# Fitting a helical minibinder to an ArsR family regulator

This site on a bacterial ArsR family transcriptional regulator poses a problem of mixed chemistry. Its helices present nonpolar side chains alongside arginines and glutamates, and its loops offer backbone groups that can accept or donate hydrogen bonds. A binder has to cover the greasy surface without stripping water from polar groups that it cannot satisfy.

Target sequence: MESATATRMFEALSSPVRLAVFRRLVREGPEGMVASAIAEALDLPPTNLSFHLKNLSQAGLVSATQEGRFQRYRAHVEVMVELISYLAEDCCAGAFEQCIELPLPTAPGRRRSTTRPARPVTRPTR

Starting binder, 78 residues in three helices: MSEERRRQLRELQRKMTRPIERLERALARQGVPDAEERERIIRARAELFLDLLEAVAQGKYDVEAIIERFDRAERRRQ

Predicted starting complex, target first:
Amino acid sequence: MESATATRMFEALSSPVRLAVFRRLVREGPEGMVASAIAEALDLPPTNLSFHLKNLSQAGLVSATQEGRFQRYRAHVEVMVELISYLAEDCCAGAFEQCIELPLPTAPGRRRSTTRPARPVTRPTR
Amino acid sequence: MSEERRRQLRELQRKMTRPIERLERALARQGVPDAEERERIIRARAELFLDLLEAVAQGKYDVEAIIERFDRAERRRQ
């Protein structure tokens, strides 16, 4: 993945609204959601959402297909995997500011741990 | 859930952990000045992977296809 491509994707995800849209589509699965369903699920004005979906699509993070008169959007999870994996080494090598540009919920959360995404992602029935 | 599927989900979880752990070590080496900022950076990325893992566990994505994407990203890093 080239750095210019990664920069565009991080800029697209730097909006809390766009990040919320992207995460909602990831949780939905590969079939994605029509735009009106996204607007309803996130309680967003349709024109506001349309602007954000265009930005995400232009960055390559989502795709749109026409279903009759509706647009269906899907998250490119393979692109997300590459984006996060891309920065783990290059951040350390010199592009540190780009590594930290994802907008995040602010949490004081040292208790939520520094190390173990693996444990929280295991099956609930451990 | 089948034993094979449980094995595949554990494998996916391990592959998701690797880039997160590399980022943690990198932030520590680079001296990111605030431990809370380091934690925030790590949590954001982990939460995206958690969303994907949950969707795979619910059967929404093909687990082998997602594992392949992590393997491909790792090969490109090498």

All structures and effects on binding described here come from computation, with no experiment behind them.

In the starting model, Leu48, Phe49 and Leu52 of binder helix 2 cover a patch that includes target Phe22, Val26, Val77, Met80 and Ile84. Beside them, binder Glu47 pairs with target Arg23, and binder Asp51 with target Arg23 and Arg27. Helix 1 reaches target Phe96, while helix 3 runs past target Glu78, Val81 and Glu82. Each round makes substitutions in the parent, the best design so far, and is judged against it.

## Round 1: A73L

For the A73L variant, the predicted strength of binding shrinks sharply. Ala73, on binder helix 3, only grazes target Val81 and Ser85, and with leucine there the binder has no reliable placement. The larger side chain may be hard to accommodate as this parent sits, though no new contacts are available to confirm that. The parent stays.

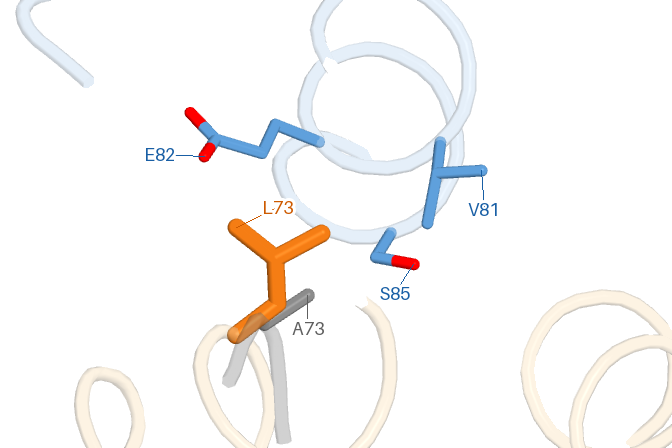
A73L laid onto the parent's pose near target Val81, Glu82 and Ser85, with the old side chain gray, the new one orange and target residues blue. The close-ups each come from a single predicted structure, whose polar contacts are dashed; the description keeps to bonds found in a majority of the models.

## Round 2: R69V

R69V is predicted to be highly beneficial for binding, relative to the parent. Arg69, on binder helix 3, lies against target Glu78. Valine keeps that contact and adds target Val81 as the binder shifts. Notice that the arginine makes no salt bridge despite its acidic neighbor, so a compact nonpolar group plausibly gives up little while covering more hydrophobic surface. This variant becomes the parent.

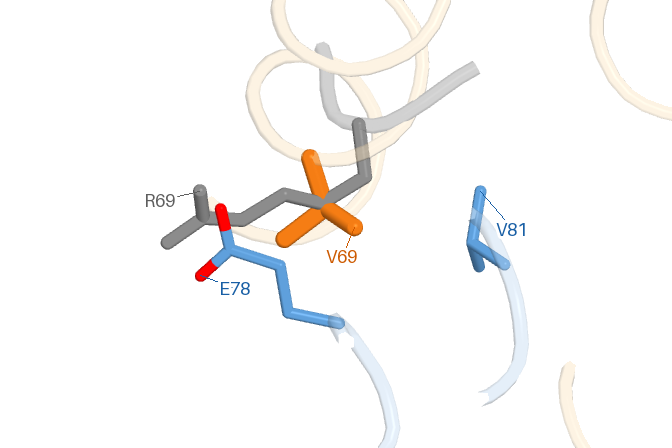
R69V beside target Glu78 and Val81.

## Round 3: K60Y

With K60Y, the binder is expected to bind much less strongly. Lys60, in the binder loop between helices 2 and 3, hydrogen-bonds to the backbone of target Arg27. In a shifted pose, tyrosine merely brushes target residues Arg27 through Pro30. The ring apparently finds nothing to replace the lost bond, and Lys60 is retained.

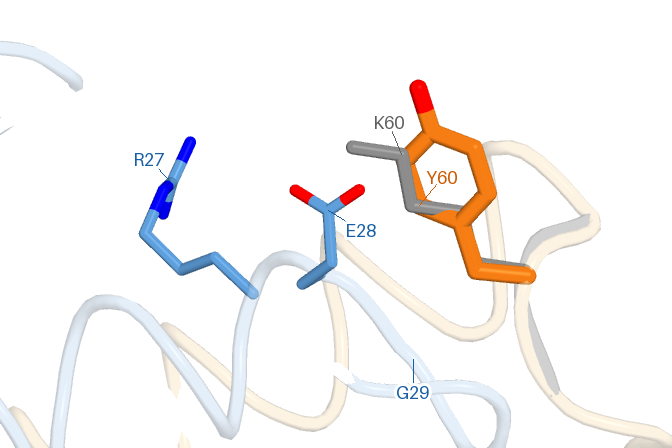
K60Y near target Arg27, Glu28 and Gly29, with the parent laid onto the new pose.

## Round 4: L23Y, Q30Y and L52V

For the variant with L23Y, Q30Y and L52V, computed binding strength falls steeply. In the parent's helix 1, Leu23 meets target Leu87, and Gln30 meets target Gly94 and Phe96. Binder Leu52 covers target Val26, Val77 and Met80. The variant cannot be placed with confidence. Two bulky rings could crowd helix 1, or valine could fall short of the hydrophobic patch, but these effects cannot be separated. None of the three is kept.

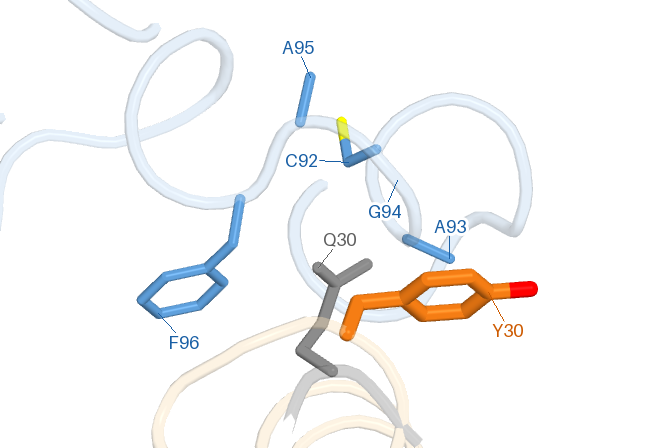
Q30Y laid onto the parent's pose beside target residues Cys92 through Phe96.

## Round 5: R29I, Q30L and Y61V

Together, R29I, Q30L and Y61V are predicted to be highly detrimental to binding. Binder Arg29 has no steady partner, while Gln30 touches target Gly94 and Phe96. Tyr61, in the binder loop, hydrogen-bonds to the backbone of target Val26 and rests against target Gly29, Pro30 and Val77. No dependable pose emerges for the variant. Valine lacks tyrosine's reach and hydroxyl, which makes it a plausible but unproven cause. The parent stands.

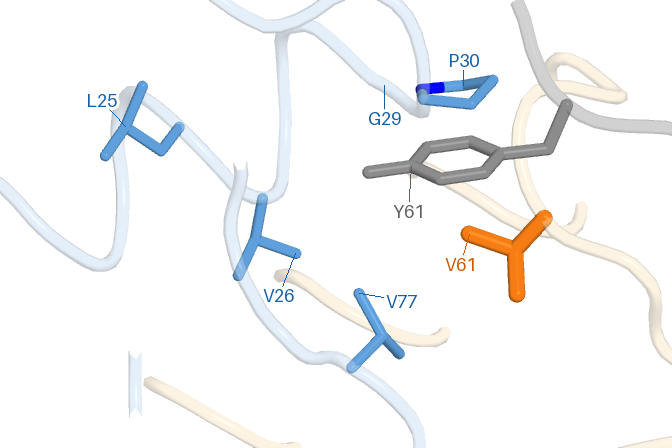
Y61V among target Leu25, Val26, Gly29, Pro30 and Val77.

## Round 6: Q30M

Given Q30M, the binder is expected to bind about as strongly as before. Glutamine touches target Gly94 and Phe96, whereas methionine, in a shifted pose, touches only Phe96. A flexible, sulfur-containing chain suits an aromatic neighbor and may offset the lost contact. With no clear gain, Gln30 stays.

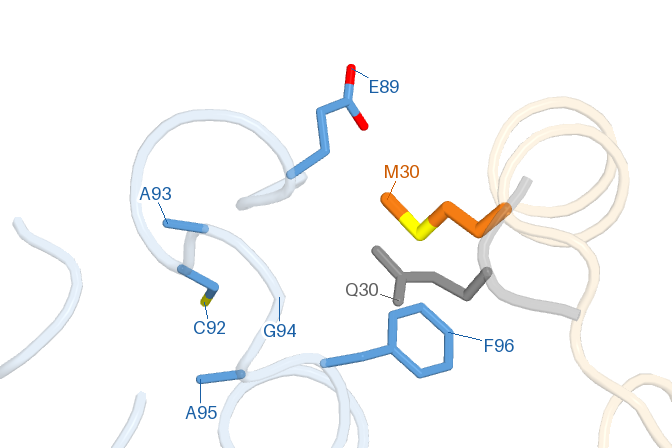
Q30M with target Glu89 and Cys92 through Phe96.

## Round 7: A26L, E47R and L52F

For the variant with A26L, E47R and L52F, modelled binding weakens greatly. Binder position 26 only skims target Leu87, before and after. Binder Arg47 still touches target Arg23, but the salt bridge gives way to two neighboring positive charges. Binder Phe52 meets the same target residues as leucine does, Val26, Val77 and Met80, although the binder adopts a different pose. Repulsion, added bulk or both may be responsible, and the set is dropped.

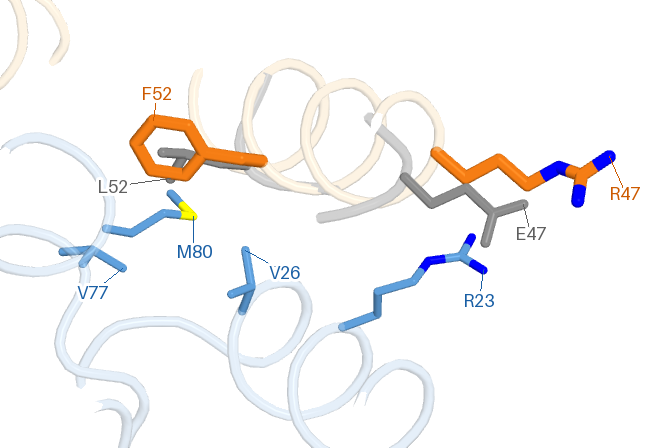
L52F and E47R near target Arg23, Val26, Val77 and Met80, with the parent laid onto the new pose.

## Round 8: L52N, Y61E and R77Q

The combination of L52N, Y61E and R77Q is computed to harm binding severely. In the parent, Leu52 and Tyr61 both cover target Val77, and the binder's own Arg77 lies against target Glu89. The variant has no trustworthy placement. An amide and a carboxylate are costly to bury against nonpolar surface, and glutamine removes a positive charge near an acid, so all three could contribute. The parent is unchanged.

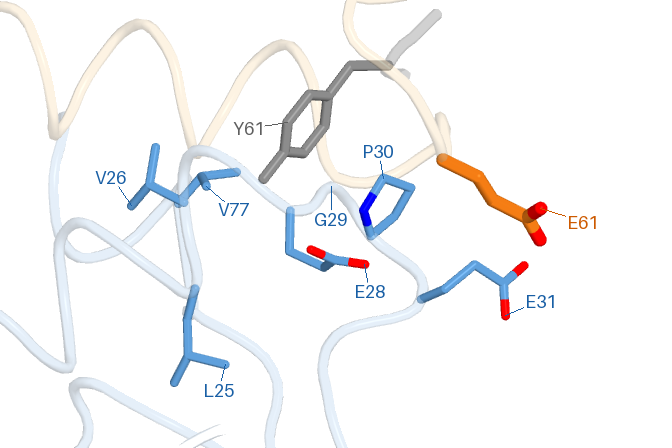
Y61E laid onto the parent's pose near target residues including Val26, Glu28, Pro30, Glu31 and Val77.

## Round 9: Q30S, R40E and I41V

With Q30S, R40E and I41V, the binder is predicted to hold the target far less tightly. The short serine loses glutamine's contacts with target Gly94 and Phe96. Positions 40 and 41, on binder helix 2, have no steady partners in either this parent or the variant. The pose shifts, and binder Pro19 leaves target Ser85. A loosened helix 1 could explain the loss, though the charge reversal may also act indirectly. Nothing carries forward.

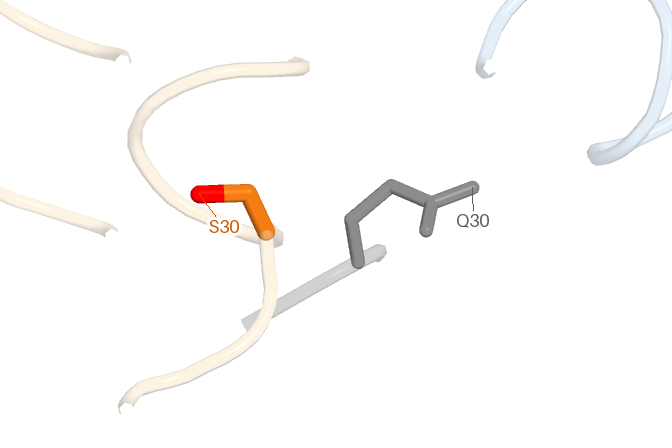
Q30S with the parent laid onto the new pose and no target residue close enough to draw.

## Round 10: Y61K

For the Y61K variant, predicted binding strength drops sharply. The substitution removes the tyrosine that bonds to the backbone of target Val26 and covers target Gly29, Pro30 and Val77, and no convincing pose remains. Because it stands alone, it shows that this position matters in the model. Lysine can donate hydrogen bonds, but probably cannot stand in for a flat, rigid ring. Tyr61 stays.

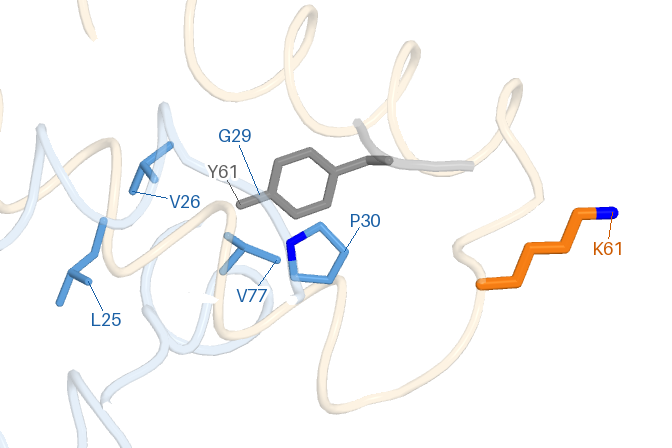
Y61K laid onto the parent's pose among target Leu25, Val26, Gly29, Pro30 and Val77.

## Round 11: Y61R

Y61R is expected to be strongly detrimental relative to the parent. Again the binder cannot be reliably placed without tyrosine's contacts around target Val26 and Pro30. Arginine has a planar tip and hydrogen-bond donors, so those features alone seem insufficient. The likely preference is for an uncharged ring with a well-positioned donor, and the parent keeps its tyrosine.

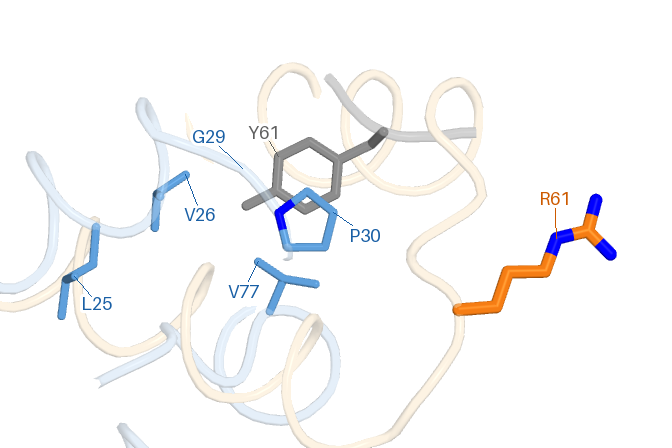
Y61R laid onto the parent's pose among target Leu25, Val26, Gly29, Pro30 and Val77.

## Round 12: I41V, R45A and A73L

With I41V, R45A and A73L, the binder is predicted to bind more strongly. On helix 2, Val41 reaches target Phe10, whereas isoleucine has no steady partner. Binder Ala45 keeps arginine's contact with target Ile84 but gives up Phe10. On helix 3, Leu73 settles against target Val81 and Glu82, replacing alanine's glancing contacts.

The pose shifts too. Binder Gln30 gains a hydrogen bond to the backbone of target Phe96, and binder Glu47 now lies against target Arg23. Meanwhile, binder Pro19 and Leu48 lose target Ser85 and Ile84, respectively.

Recall that A73L alone is strongly unfavorable in round 1. Here it accompanies Val69 and two trimmed side chains, which may let the binder sit in a way that accommodates leucine. No single substitution can take the credit, and all three enter the new parent.

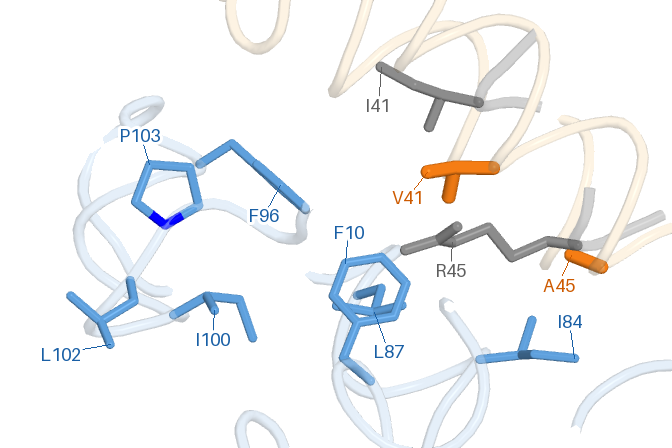
R45A and I41V with target residues including Phe10, Ile84, Leu87 and Phe96.

## Round 13: D51M, L52V and L73M

For the variant with D51M, L52V and L73M, computed binding strength shrinks greatly. In the parent, Asp51 forms salt bridges with target Arg23 and Arg27, Leu52 covers target Val77 and Met80, and Leu73 meets target Val81 and Glu82. The variant's placement is uncertain. Methionine cannot replace aspartate's charge, and the other substitutions reshape nonpolar contacts, so the cause may be shared. None is adopted.

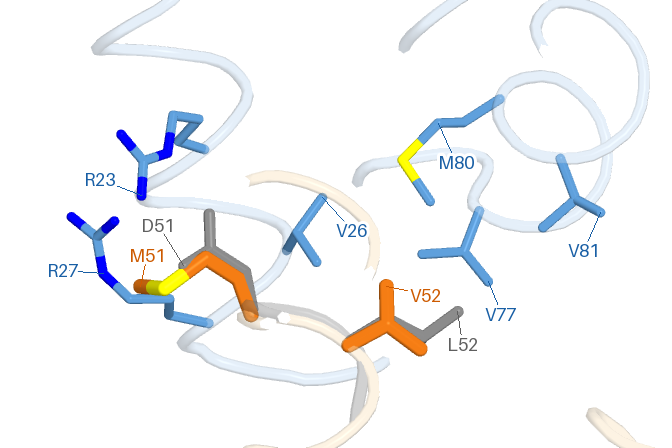
D51M and L52V laid onto the parent's pose near target Arg23, Val26, Arg27, Val77, Met80 and Val81.

## Round 14: Q30L, Y61M and V69T

Q30L, Y61M and V69T together are predicted to be very damaging to binding. Each new side chain keeps its target neighbors: Gly94 through Phe96 for Leu30; Gly29, Pro30 and Val77 for Met61; and Glu78 and Val81 for Thr69. What disappears is hydrogen bonding to the target backbone, from Gln30 to Gly94 and Phe96, from Tyr61 to Val26 and, as the pose shifts, from Lys60 to Arg27. This suggests that covering the same surface is not enough, although threonine's polarity may also cost something. The parent stays.

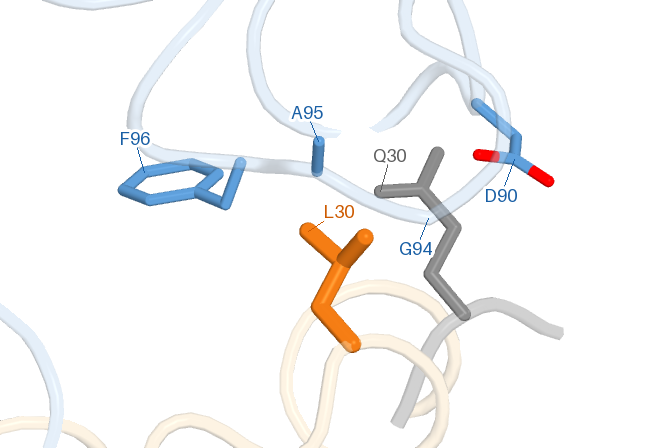
Q30L beside target Asp90, Gly94, Ala95 and Phe96.

## Round 15: A35P, R43Q and L53F

Carrying A35P, R43Q and L53F, the binder is expected to bind about as well as the parent. None of these helix 2 positions steadily touches the target before or after, which probably explains the tolerance despite a shift in pose. They are not carried forward.

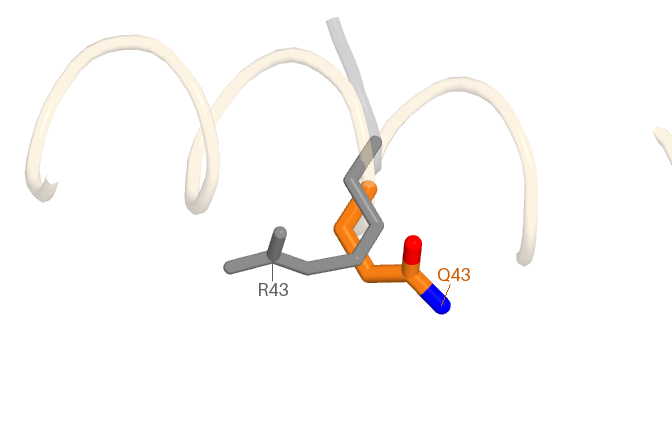
R43Q, with no target residue near enough to draw.

## Round 16: E4R

For the E4R variant, predicted binding strength persists at about the same level. Neither side chain engages the target from this early position in binder helix 1, so the reversed charge presumably faces solvent. The parent keeps Glu4.

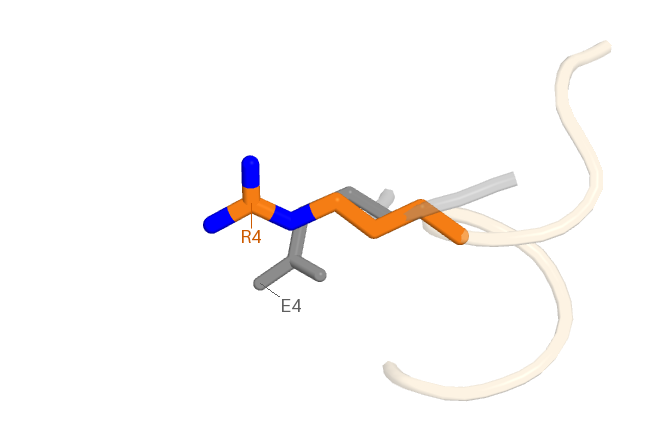
E4R, with no target residue within drawing range.

## Round 17: L50G

L50G is computed to be roughly neutral for binding. Although it lies between interface residues on binder helix 2, position 50 makes no lasting target contact with either residue. Glycine generally destabilizes helices, so this outcome should not be read as reassurance about folding. Leu50 stays.

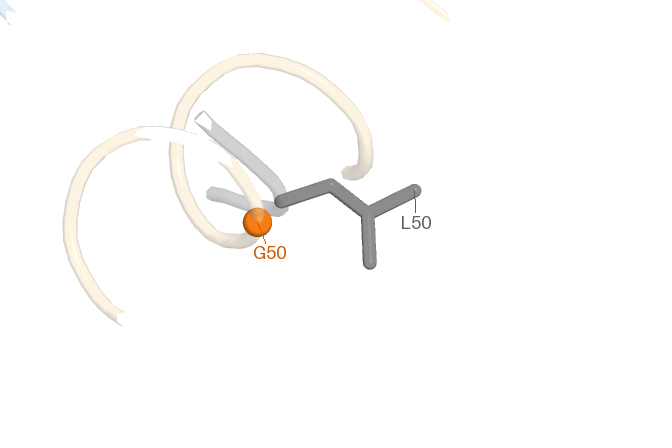
L50G, with no target residue close enough to show.

## Round 18: A44M

With A44M, the binder is predicted to bind about as strongly as the parent. Ala44, on binder helix 2, grazes target Leu19. Methionine contacts both target Phe10 and Leu19, but binder Leu48 loses its contact with target Arg23. The gain and loss may cancel, and the parent is retained.

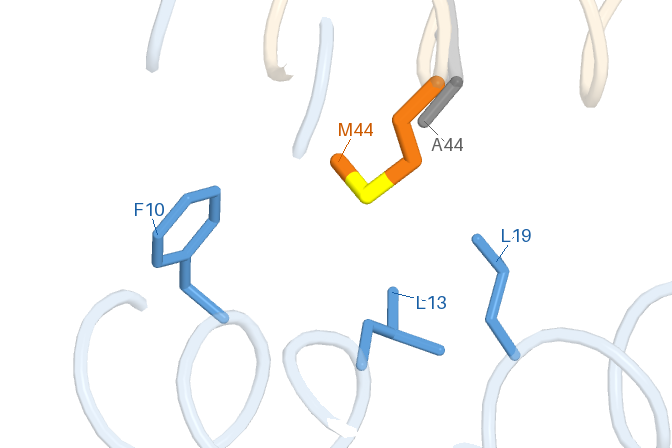
A44M near target Phe10, Leu13 and Leu19.

## The design with I41V, R45A, R69V and A73L

The best design is the one from round 12. It has a confidently modelled interface and is predicted to bind far more strongly than the starting binder.

Final sequence: MSEERRRQLRELQRKMTRPIERLERALARQGVPDAEERERVIRAAAELFLDLLEAVAQGKYDVEAIIEVFDRLERRRQ

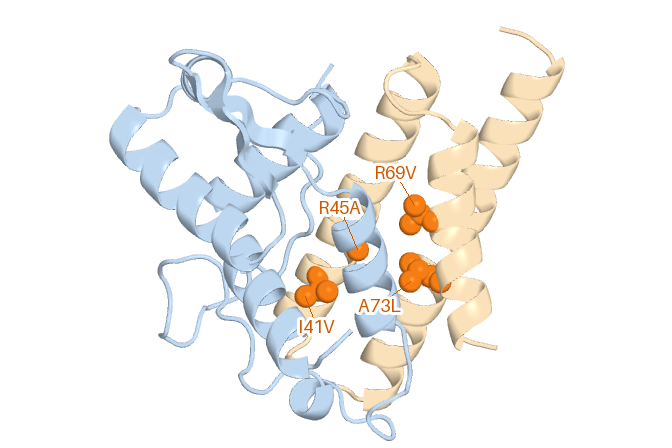
The whole final complex, with the target pale blue, the binder pale orange and side chains that differ from the start as orange spheres.

## What this target wants from a binder

The predictions favor a nonpolar center, with binder Leu48, Phe49 and Leu52 gathered around target Met80. Every replacement of Leu52 fares badly, though always alongside other substitutions. On helix 3, a compact hydrophobic residue at position 69 gives the clearest single gain, joining Phe70 against target Val81. Leu73 is favored only in context, together with Val69, Val41 and Ala45.

Around that center, the models favor specific polar partners. Binder Tyr61 and Lys60 hydrogen-bond to the target backbone, and single substitutions support keeping both. Acids at binder positions 47 and 51 complement target Arg23 and Arg27, although the evidence comes from combined substitutions. Binder Arg29, Arg76 and Arg77 pair with target Asp90, Glu82 and Glu89, respectively, but none is tested alone. Binder position 30 appears to suit a side chain long enough to reach target Phe96, with glutamine also bonding to the backbone there.

The predictions argue against trading Tyr61 for a charged residue or Lys60 for tyrosine and, less directly, against placing positive charge beside target Arg23 or polar groups on the hydrophobic patch. They offer no clear reward for changes away from the interface, and they suggest judging any added bulk by what it does to the whole pose.